# Reshaping a minibinder for a MerR family regulator

The target is a MerR family transcriptional regulator from Nonomuraea muscovyensis, possibly a single domain of it. Its binding site is a largely nonpolar surface formed by several helices and a loop, with exposed backbone and acidic side chains along the edges.

Target sequence: MEQVADQLGTATEIARALHGLCANLTPAMIRGYAHRGHMVNRGHDKTGRPLYRVGDVLDLLIEKIAG

Starting binder, 94 residues: MSKKKLSEEEKKEKLEILKYILKKLEKKFNASPYTSPKMKEFIKKLLKVLKGSSPDEAIKSAKELIEEFKEEADEDDAHIVNQLESIFDNIENQ

Co-folded model of the target and the binder:
Amino acid sequence: MEQVADQLGTATEIARALHGLCANLTPAMIRGYAHRGHMVNRGHDKTGRPLYRVGDVLDLLIEKIAG
Amino acid sequence: MSKKKLSEEEKKEKLEILKYILKKLEKKFNASPYTSPKMKEFIKKLLKVLKGSSPDEAIKSAKELIEEFKEEADEDDAHIVNQLESIFDNIENQ
């Protein structure tokens, strides 16, 4: 089973991966969703940057589309 | 002009993510009594087309389905269809 939704990334990594699917998704928006409680920080990479779950970001996009 | 391997792999990756989005939308719409049968069928058709052959053929077929559905879609569905069209346009123009 492919589990793309369970992959973790920094805000920059996820914004890059989703570029083209949501042209306006920026790292700042992802971090903002986390600050407002829409997403949970899933840990940190070895340089201390917060990690987020790709599926959590995608769920927010899905709500925007269905909206 | 050989195949754009890196670009093609990026399109495949984005299409996998898009299939995830569409499957979640399908589930959300099937659970709702307010989603039109036309919209439910449209999402189902999109998912079938995206399982197809090459990324370029899948995108082309999906855009054709979107154009057909735009002529039939209720006003309440138009914003969803337009957002999906924008996503496919963005992927194609990467």

Binder helix 1 lies across target V4, L18, L21, L58 and I62, while binder helix 4 reaches target G20, L21 and I65. Nothing here is measured in a lab: every structure and outcome is a computed prediction.

## Trial 1

Problem: Binder K14 hydrogen-bonds to the backbone of target A17 and H19. Binder I17 rests against target V4, L18, L21 and L58, and binder L84 grazes target I65. With K14R+I17A+L84I, is predicted binding tightened or loosened?

Solution: Loosened, by the look of it, so the starting design stays. R14 meets target G20 without those hydrogen bonds, A17 scarcely reaches the nonpolar patch, and I84 loses contact. Shrinking residue 17 plausibly leaves a gap, though any of the changes could contribute.

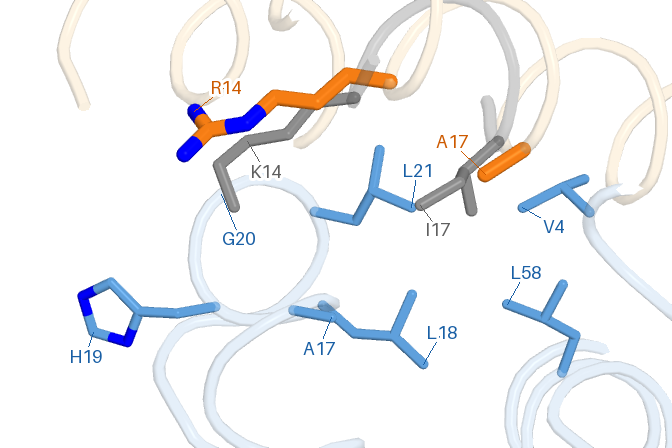
I17A and K14R, with old side chains in gray, new ones in orange, and target residues including V4, H19, G20, L21 and L58 in blue. Each close-up shows one of several predicted models, with close polar atoms joined by dashes; the discussion ignores those that don't recur across predictions.

## Trial 2

Problem: Binder L18 brushes target L21, while binder Q83 and Q94 hydrogen-bond to the target's I65 backbone and H19, respectively. Is L18M+Q83T+Q94L bad news for predicted binding?

Solution: No, it is neutral news, and the changes are dropped. Both hydrogen bonds disappear, but M18 settles against target L21, T83 against target I65 and L94 against target G20. Added packing may offset the lost bonds.

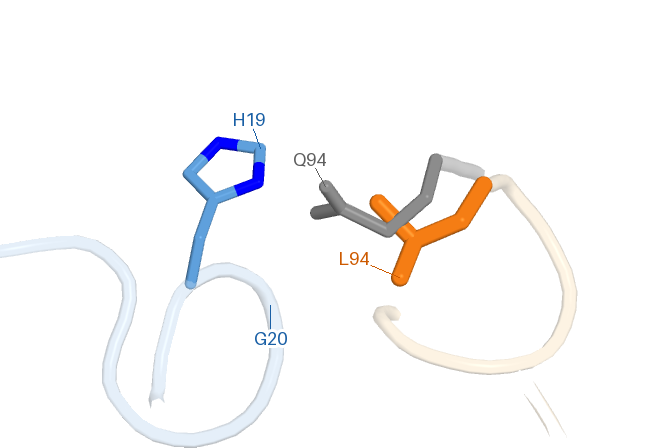
Q94L beside target H19 and G20.

## Trial 3

Problem: Binder L25 contacts target I62 and I65, and binder Q83 bonds to the latter's backbone. Is L25I+Q83N predicted to strengthen or weaken binding?

Solution: Neither; predicted binding stays about the same, and the starting design remains. I25 contacts target A66 instead, and N83 preserves the backbone bond. Both retain their chemical character, which probably explains the tolerance.

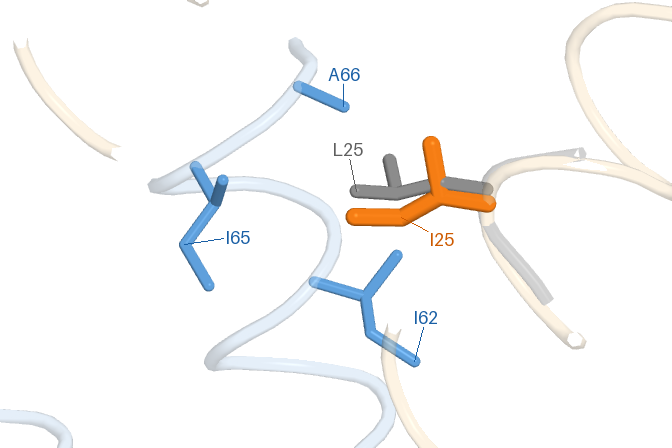
L25I with target I62, I65 and A66.

## Trial 4

Problem: Binder I80, on helix 4, only skims target I65 and A66. Is the I80V variant a stronger predicted binder than the best design so far?

Solution: No, equivalent, so it is not adopted. Valine skims the same residues, suggesting that isoleucine's extra carbon contributes little.

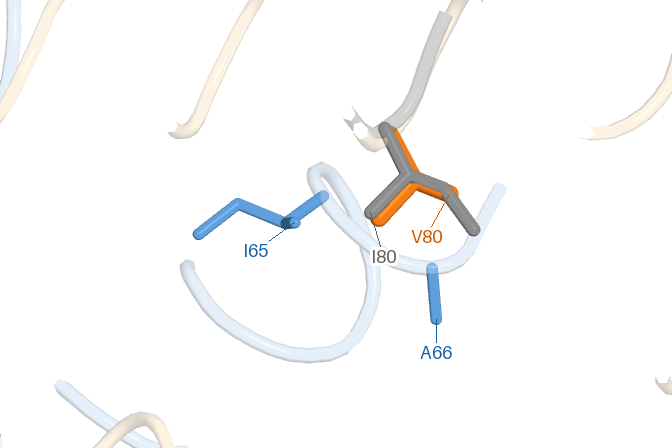
I80V near target I65 and A66.

## Trial 5

Problem: Binder E13, on helix 1, has no lasting target contact, and binder I91, on helix 4, leans on target L21. Is E13F+I91V harmful or helpful to the modelled complex?

Solution: Helpful, and both changes are carried forward. F13 covers target V4 and A17. V91 keeps its contact with target L21 and forms a backbone-to-backbone hydrogen bond with target G20. The ring probably buries exposed nonpolar surface, while the smaller valine may let the backbones approach. Their contributions cannot be separated.

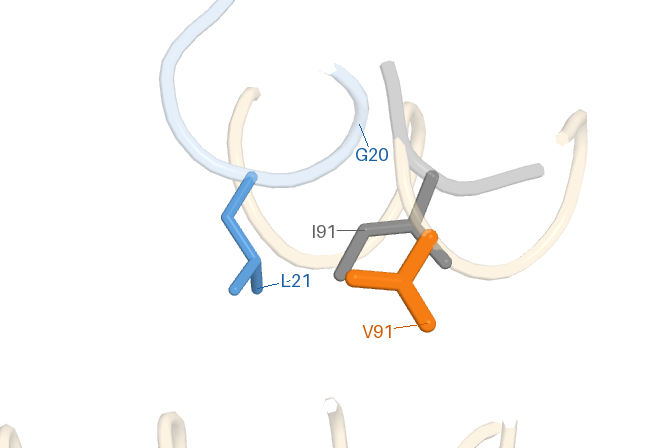
I91V with target G20 and L21.

## Trial 6

Problem: Q94, the binder's last residue, now lies against target G20. Is Q94S a gain, a loss or neutral for predicted binding?

Solution: Neutral, and Q94 stays. Serine hardly reaches target G20, so this terminal contact appears to matter little.

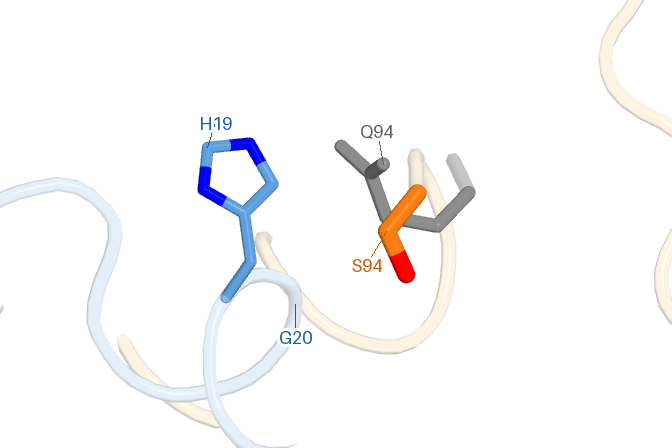
Q94S near target H19 and G20.

## Trial 7

Problem: Binder I80 still makes only glancing contact with target I65 and A66. With I80W, is predicted binding tightened or loosened?

Solution: Loosened, it seems, and the change is discarded. W80 presses against target I65, but binder L25 loses its own contact with that residue. The bulky ring may disturb neighboring packing in a space that accommodates isoleucine or valine.

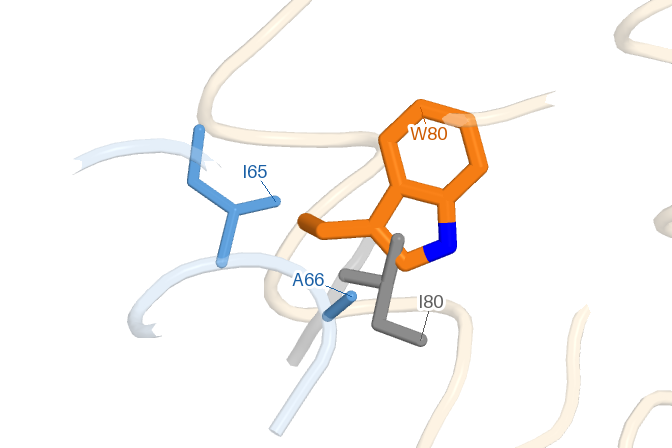
I80W beside target I65 and A66.

## Trial 8

Problem: Binder L25 sits against target I62 and I65, and binder N90 against target G20. Is L25H+N90Q bad news for predicted binding?

Solution: Yes, predicted binding suffers badly, and neither change is kept. H25 only grazes target I62, whereas Q90 maintains the contact with target G20. The likelier cause is the polar histidine ring, a poor substitute for leucine against two isoleucines, although it is not tested alone.

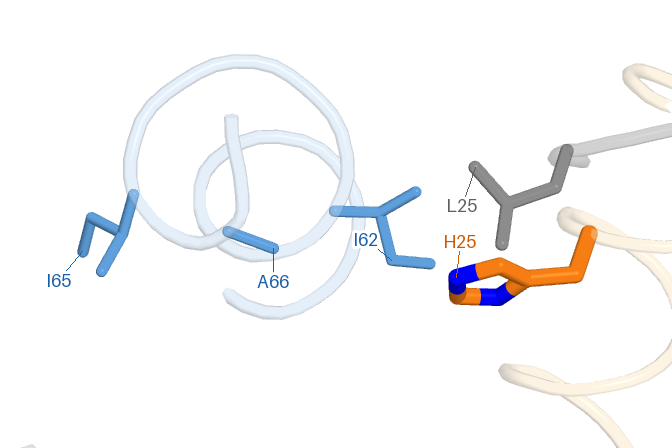
L25H facing target I62, I65 and A66.

## Trial 9

Problem: Binder E16, on helix 1, touches target V4. Is E16A predicted to strengthen or weaken binding?

Solution: Neither; the prediction is about the same, so the design is unchanged. Alanine also touches target V4, which suggests that this contact needs neither glutamate's length nor its charge.

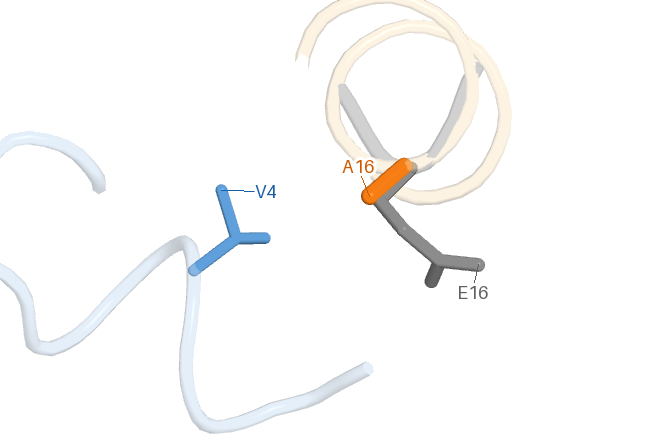
E16A next to target V4.

## Trial 10

Problem: Binder K14 now only brushes target A17 and G20. Binder E16 touches target V4, and binder I80 skims target I65 and A66. Is K14L+E16A+I80V a stronger predicted binder than the best design so far?

Solution: Yes, stronger in the prediction, and all three changes are kept. L14 rests on target G20, while A16 and V80 contact what their predecessors did. On helix 4, H79 gains hydrogen bonds to the backbone of target K64 and I65, and binder L84 closes onto target I65.

E16A and I80V are each neutral alone, which points to K14L or a combined effect. Glycine has no side chain, so leucine may lie close against the target backbone without burying a charge.

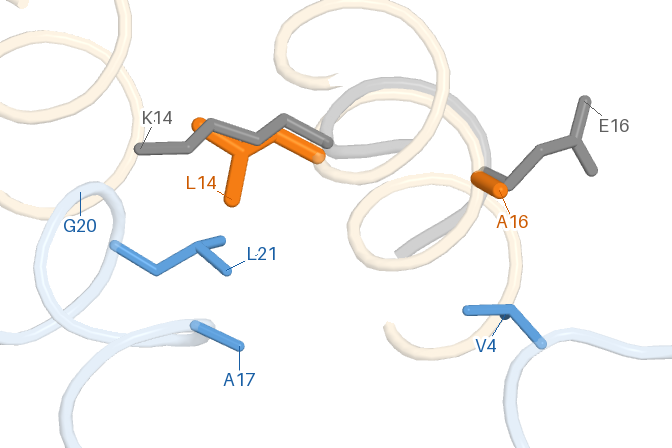
K14L and E16A with target V4, A17, G20 and L21.

## Trial 11

Problem: Binder F13 covers target V4 and A17, binder L14 meets target G20, and binder H79 bonds to the backbone of target K64 and I65. Is F13S+L14W+H79I harmful or helpful to the modelled complex?

Solution: Very harmful, so the set is rejected. W14 reaches target L18, G20 and L21, but S13 and I79 make no stable contact, and binder L84 leaves target I65. Losses at both ends of the interface probably outweigh anything tryptophan adds.

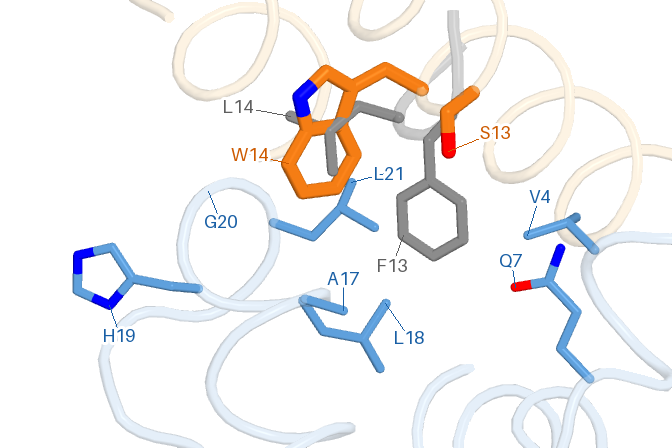
L14W and F13S among target residues including V4, A17, L18, G20 and L21.

## Trial 12

Problem: Binder F13 lies on target V4 and A17. Binder K28 forms a salt bridge with target E63 and touches target A66, and binder L84 contacts target I65. Is F13Y+K28Y+L84R a predicted gain, loss or neutral?

Solution: A large loss, and nothing is kept. The binder cannot be placed reliably on the target, so no new contacts explain the result. On chemical grounds, removing a salt bridge and putting arginine at a nonpolar contact are both suspect.

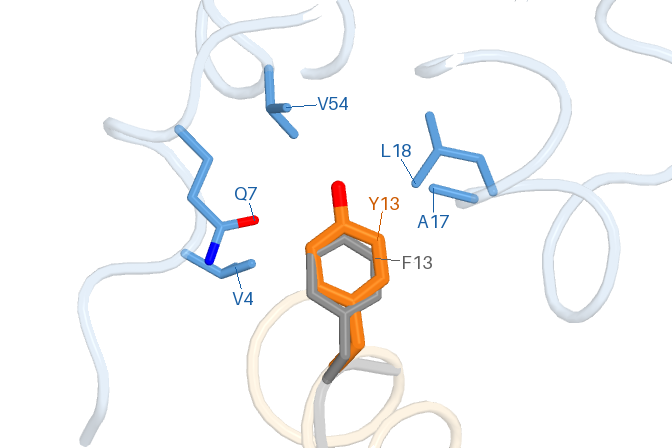
F13Y with target V4, Q7, A17, L18 and V54.

## Trial 13

Problem: Binder L25 contacts target I62 and I65, while binder I87 spans target L21 and I65. With L25H+I87L, is predicted binding tightened or loosened?

Solution: Greatly loosened, by the look of it, and the pair is dropped. H25 scarcely meets target I62, L87 retains only target L21, and binder K28 and F29 lose target A66. Two large losses now share L25H, strengthening the inference that this position needs a nonpolar side chain.

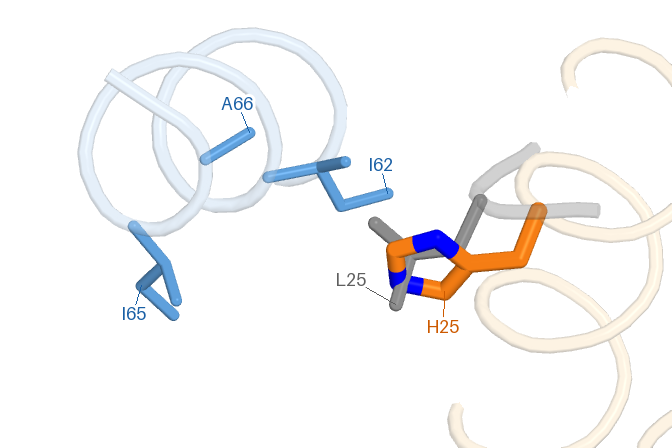
L25H alongside target I62, I65 and A66.

## Trial 14

Problem: Binder K24 forms a salt bridge with target D59 and lies along target I62. Binder I87 touches target L21 and I65. Is K24E+I87A bad news for predicted binding?

Solution: Yes, predicted binding suffers, so both are discarded. E24 still touches target I62 but puts a negative charge beside target D59. A87 reaches only target L21. Charge repulsion and thinner packing probably both contribute.

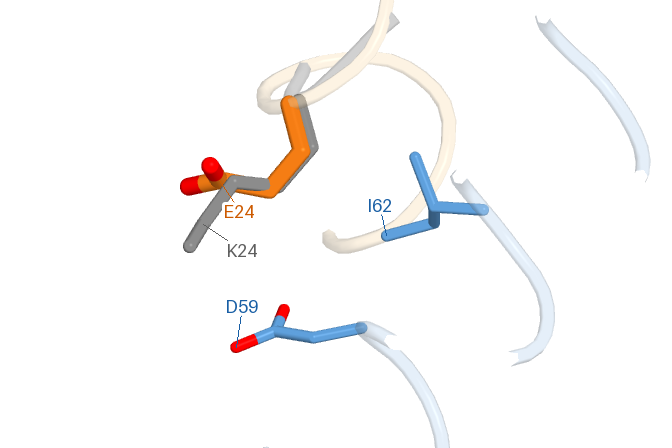
K24E near target D59 and I62.

## Trial 15

Problem: Binder S7, early in helix 1, has no persistent target contact. Is S7R predicted to strengthen or weaken binding?

Solution: Predicted to strengthen it, and R7 joins the best design so far. Arginine makes no persistent contact either, although distant binder V80 now rests on target A66. The contacts do not readily explain the gain; an effect on the helix or on overall charge is possible.

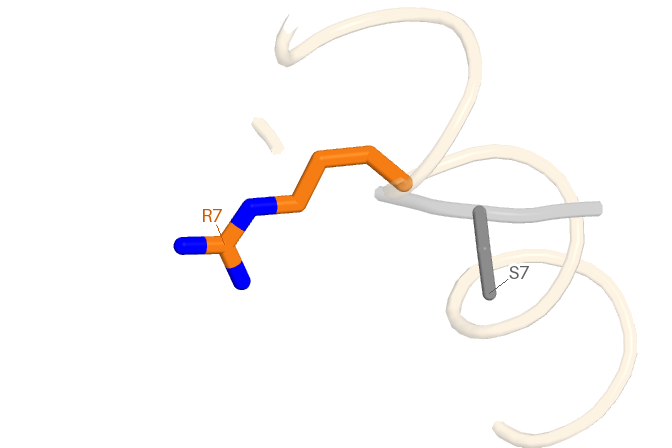
S7R, with no target residue close enough to draw.

## Trial 16

Problem: Binder V91 leans on target L21 and shares a backbone hydrogen bond with target G20. Is V91T a stronger predicted binder than the best design so far?

Solution: No, it is predicted to be weaker, and valine stays. T91 adds a hydrogen bond to the backbone of target G20 but loses the packing against target L21. Threonine resembles valine with one methyl replaced by a hydroxyl, so nonpolar contact appears worth more here than the added bond.

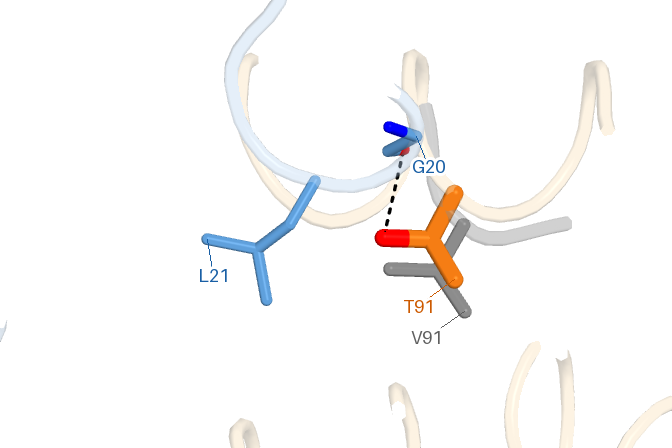
V91T beside target G20 and L21.

## Trial 17

Problem: Binder I17 nestles among target V4, L18, L21 and L58, and binder Q83 touches target I65. Is I17V+Q83S harmful or helpful to the modelled complex?

Solution: Neither; it is roughly neutral and is not adopted. V17 loses target V4 but keeps the leucines, and S83 still meets target I65. Valine apparently fills enough of the patch that alanine scarcely reaches.

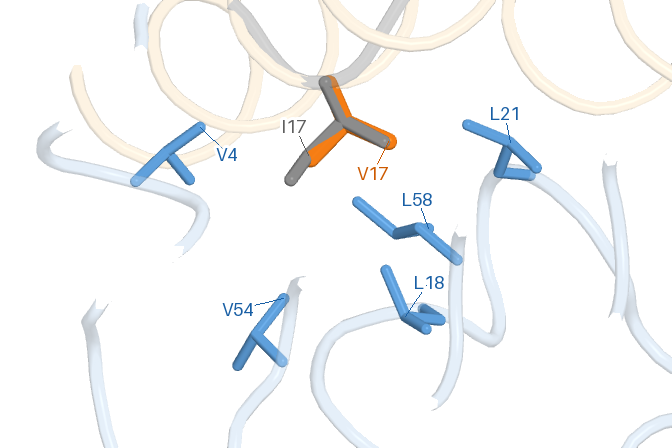
I17V among target V4, L18, L21, V54 and L58.

## Trial 18

Problem: Binder A16, F29 and L84 touch target V4, A66 and I65, respectively. Is A16R+F29W+L84E a gain, a loss or neutral for predicted binding?

Solution: A large loss, and the set is dropped. The binder shifts on the target. R16 still touches target V4, but W29 and E84 lose contact, and binder L25 leaves target I65 and A66. Charge at 84 or extra bulk at 29 may disrupt this nonpolar cluster.

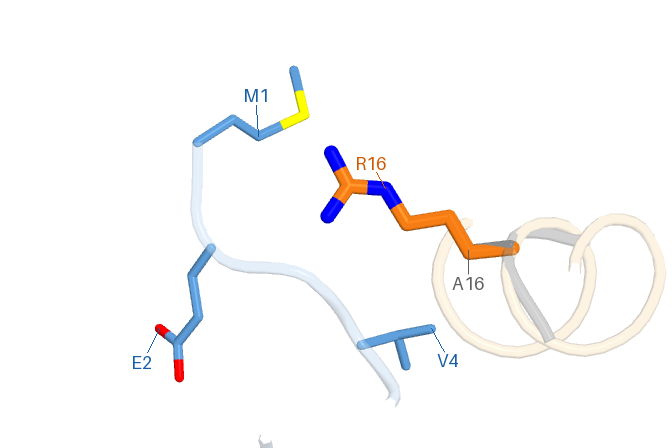
A16R near target M1, E2 and V4.

## Trial 19

Problem: Binder Y20 covers target A5, G55, L58 and I62 and hydrogen-bonds to target D59. Binder I17 contacts target V4, L18, L21 and L58, and binder V80 touches target A66. With I17V+Y20K+V80I, is predicted binding tightened or loosened?

Solution: Sharply loosened, it appears, and none is kept. V17 retains its partners and I80 meets target I65 and A66, but K20 reaches only target L58. Since valine at 17 and isoleucine at 80 are tolerated in earlier trials, losing the broad tyrosine ring and its hydrogen bond is the likeliest cause.

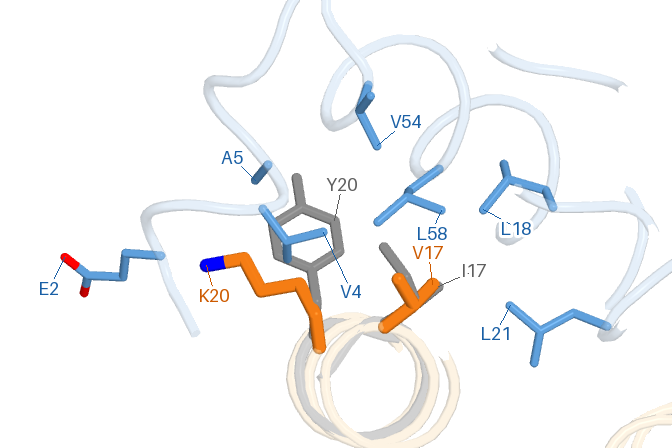
I17V and Y20K with target residues including V4, A5, L18, L21 and L58.

## The best design and what the target wants

The overall best design comes from trial 15. It carries S7R+E13F+K14L+E16A+I80V+I91V and is predicted to bind far better than the start.

Final sequence: MSKKKLREEEKKFLLAILKYILKKLEKKFNASPYTSPKMKEFIKKLLKVLKGSSPDEAIKSAKELIEEFKEEADEDDAHVVNQLESIFDNVENQ

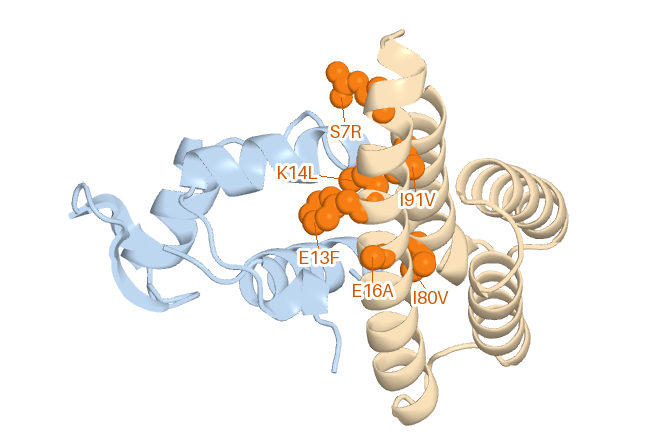
The final complex, with the target pale blue, the binder pale orange, and side chains that differ from the start as orange spheres.

The predictions favor a continuous nonpolar face on binder helix 1, though much of the evidence comes from combined changes. That face has phenylalanine at 13 over target V4 and A17, leucine at 14 against target G20, and isoleucine or valine at 17 among the target's leucines. It continues with tyrosine at 20 across target L58 and I62, and leucine or isoleucine at 25. Alongside it, binder K24 and K28 complement target D59 and E63.

On binder helix 4, the predictions favor aliphatic side chains at 84, 87 and 91 to cover target I65 and L21, with histidine at 79 bonding to the target backbone. Binder positions 16, 83 and 94 are more forgiving, and arginine at 7 is favored for reasons that remain unclear.

They disfavor polar or charged replacements at binder positions 13, 25, 84 and 91, alanine at 17 or 87, lysine at 20, an acid at 24, and tryptophan at 80. Above all, they favor preserving well-fitted nonpolar packing over trading it for extra bulk or another hydrogen bond.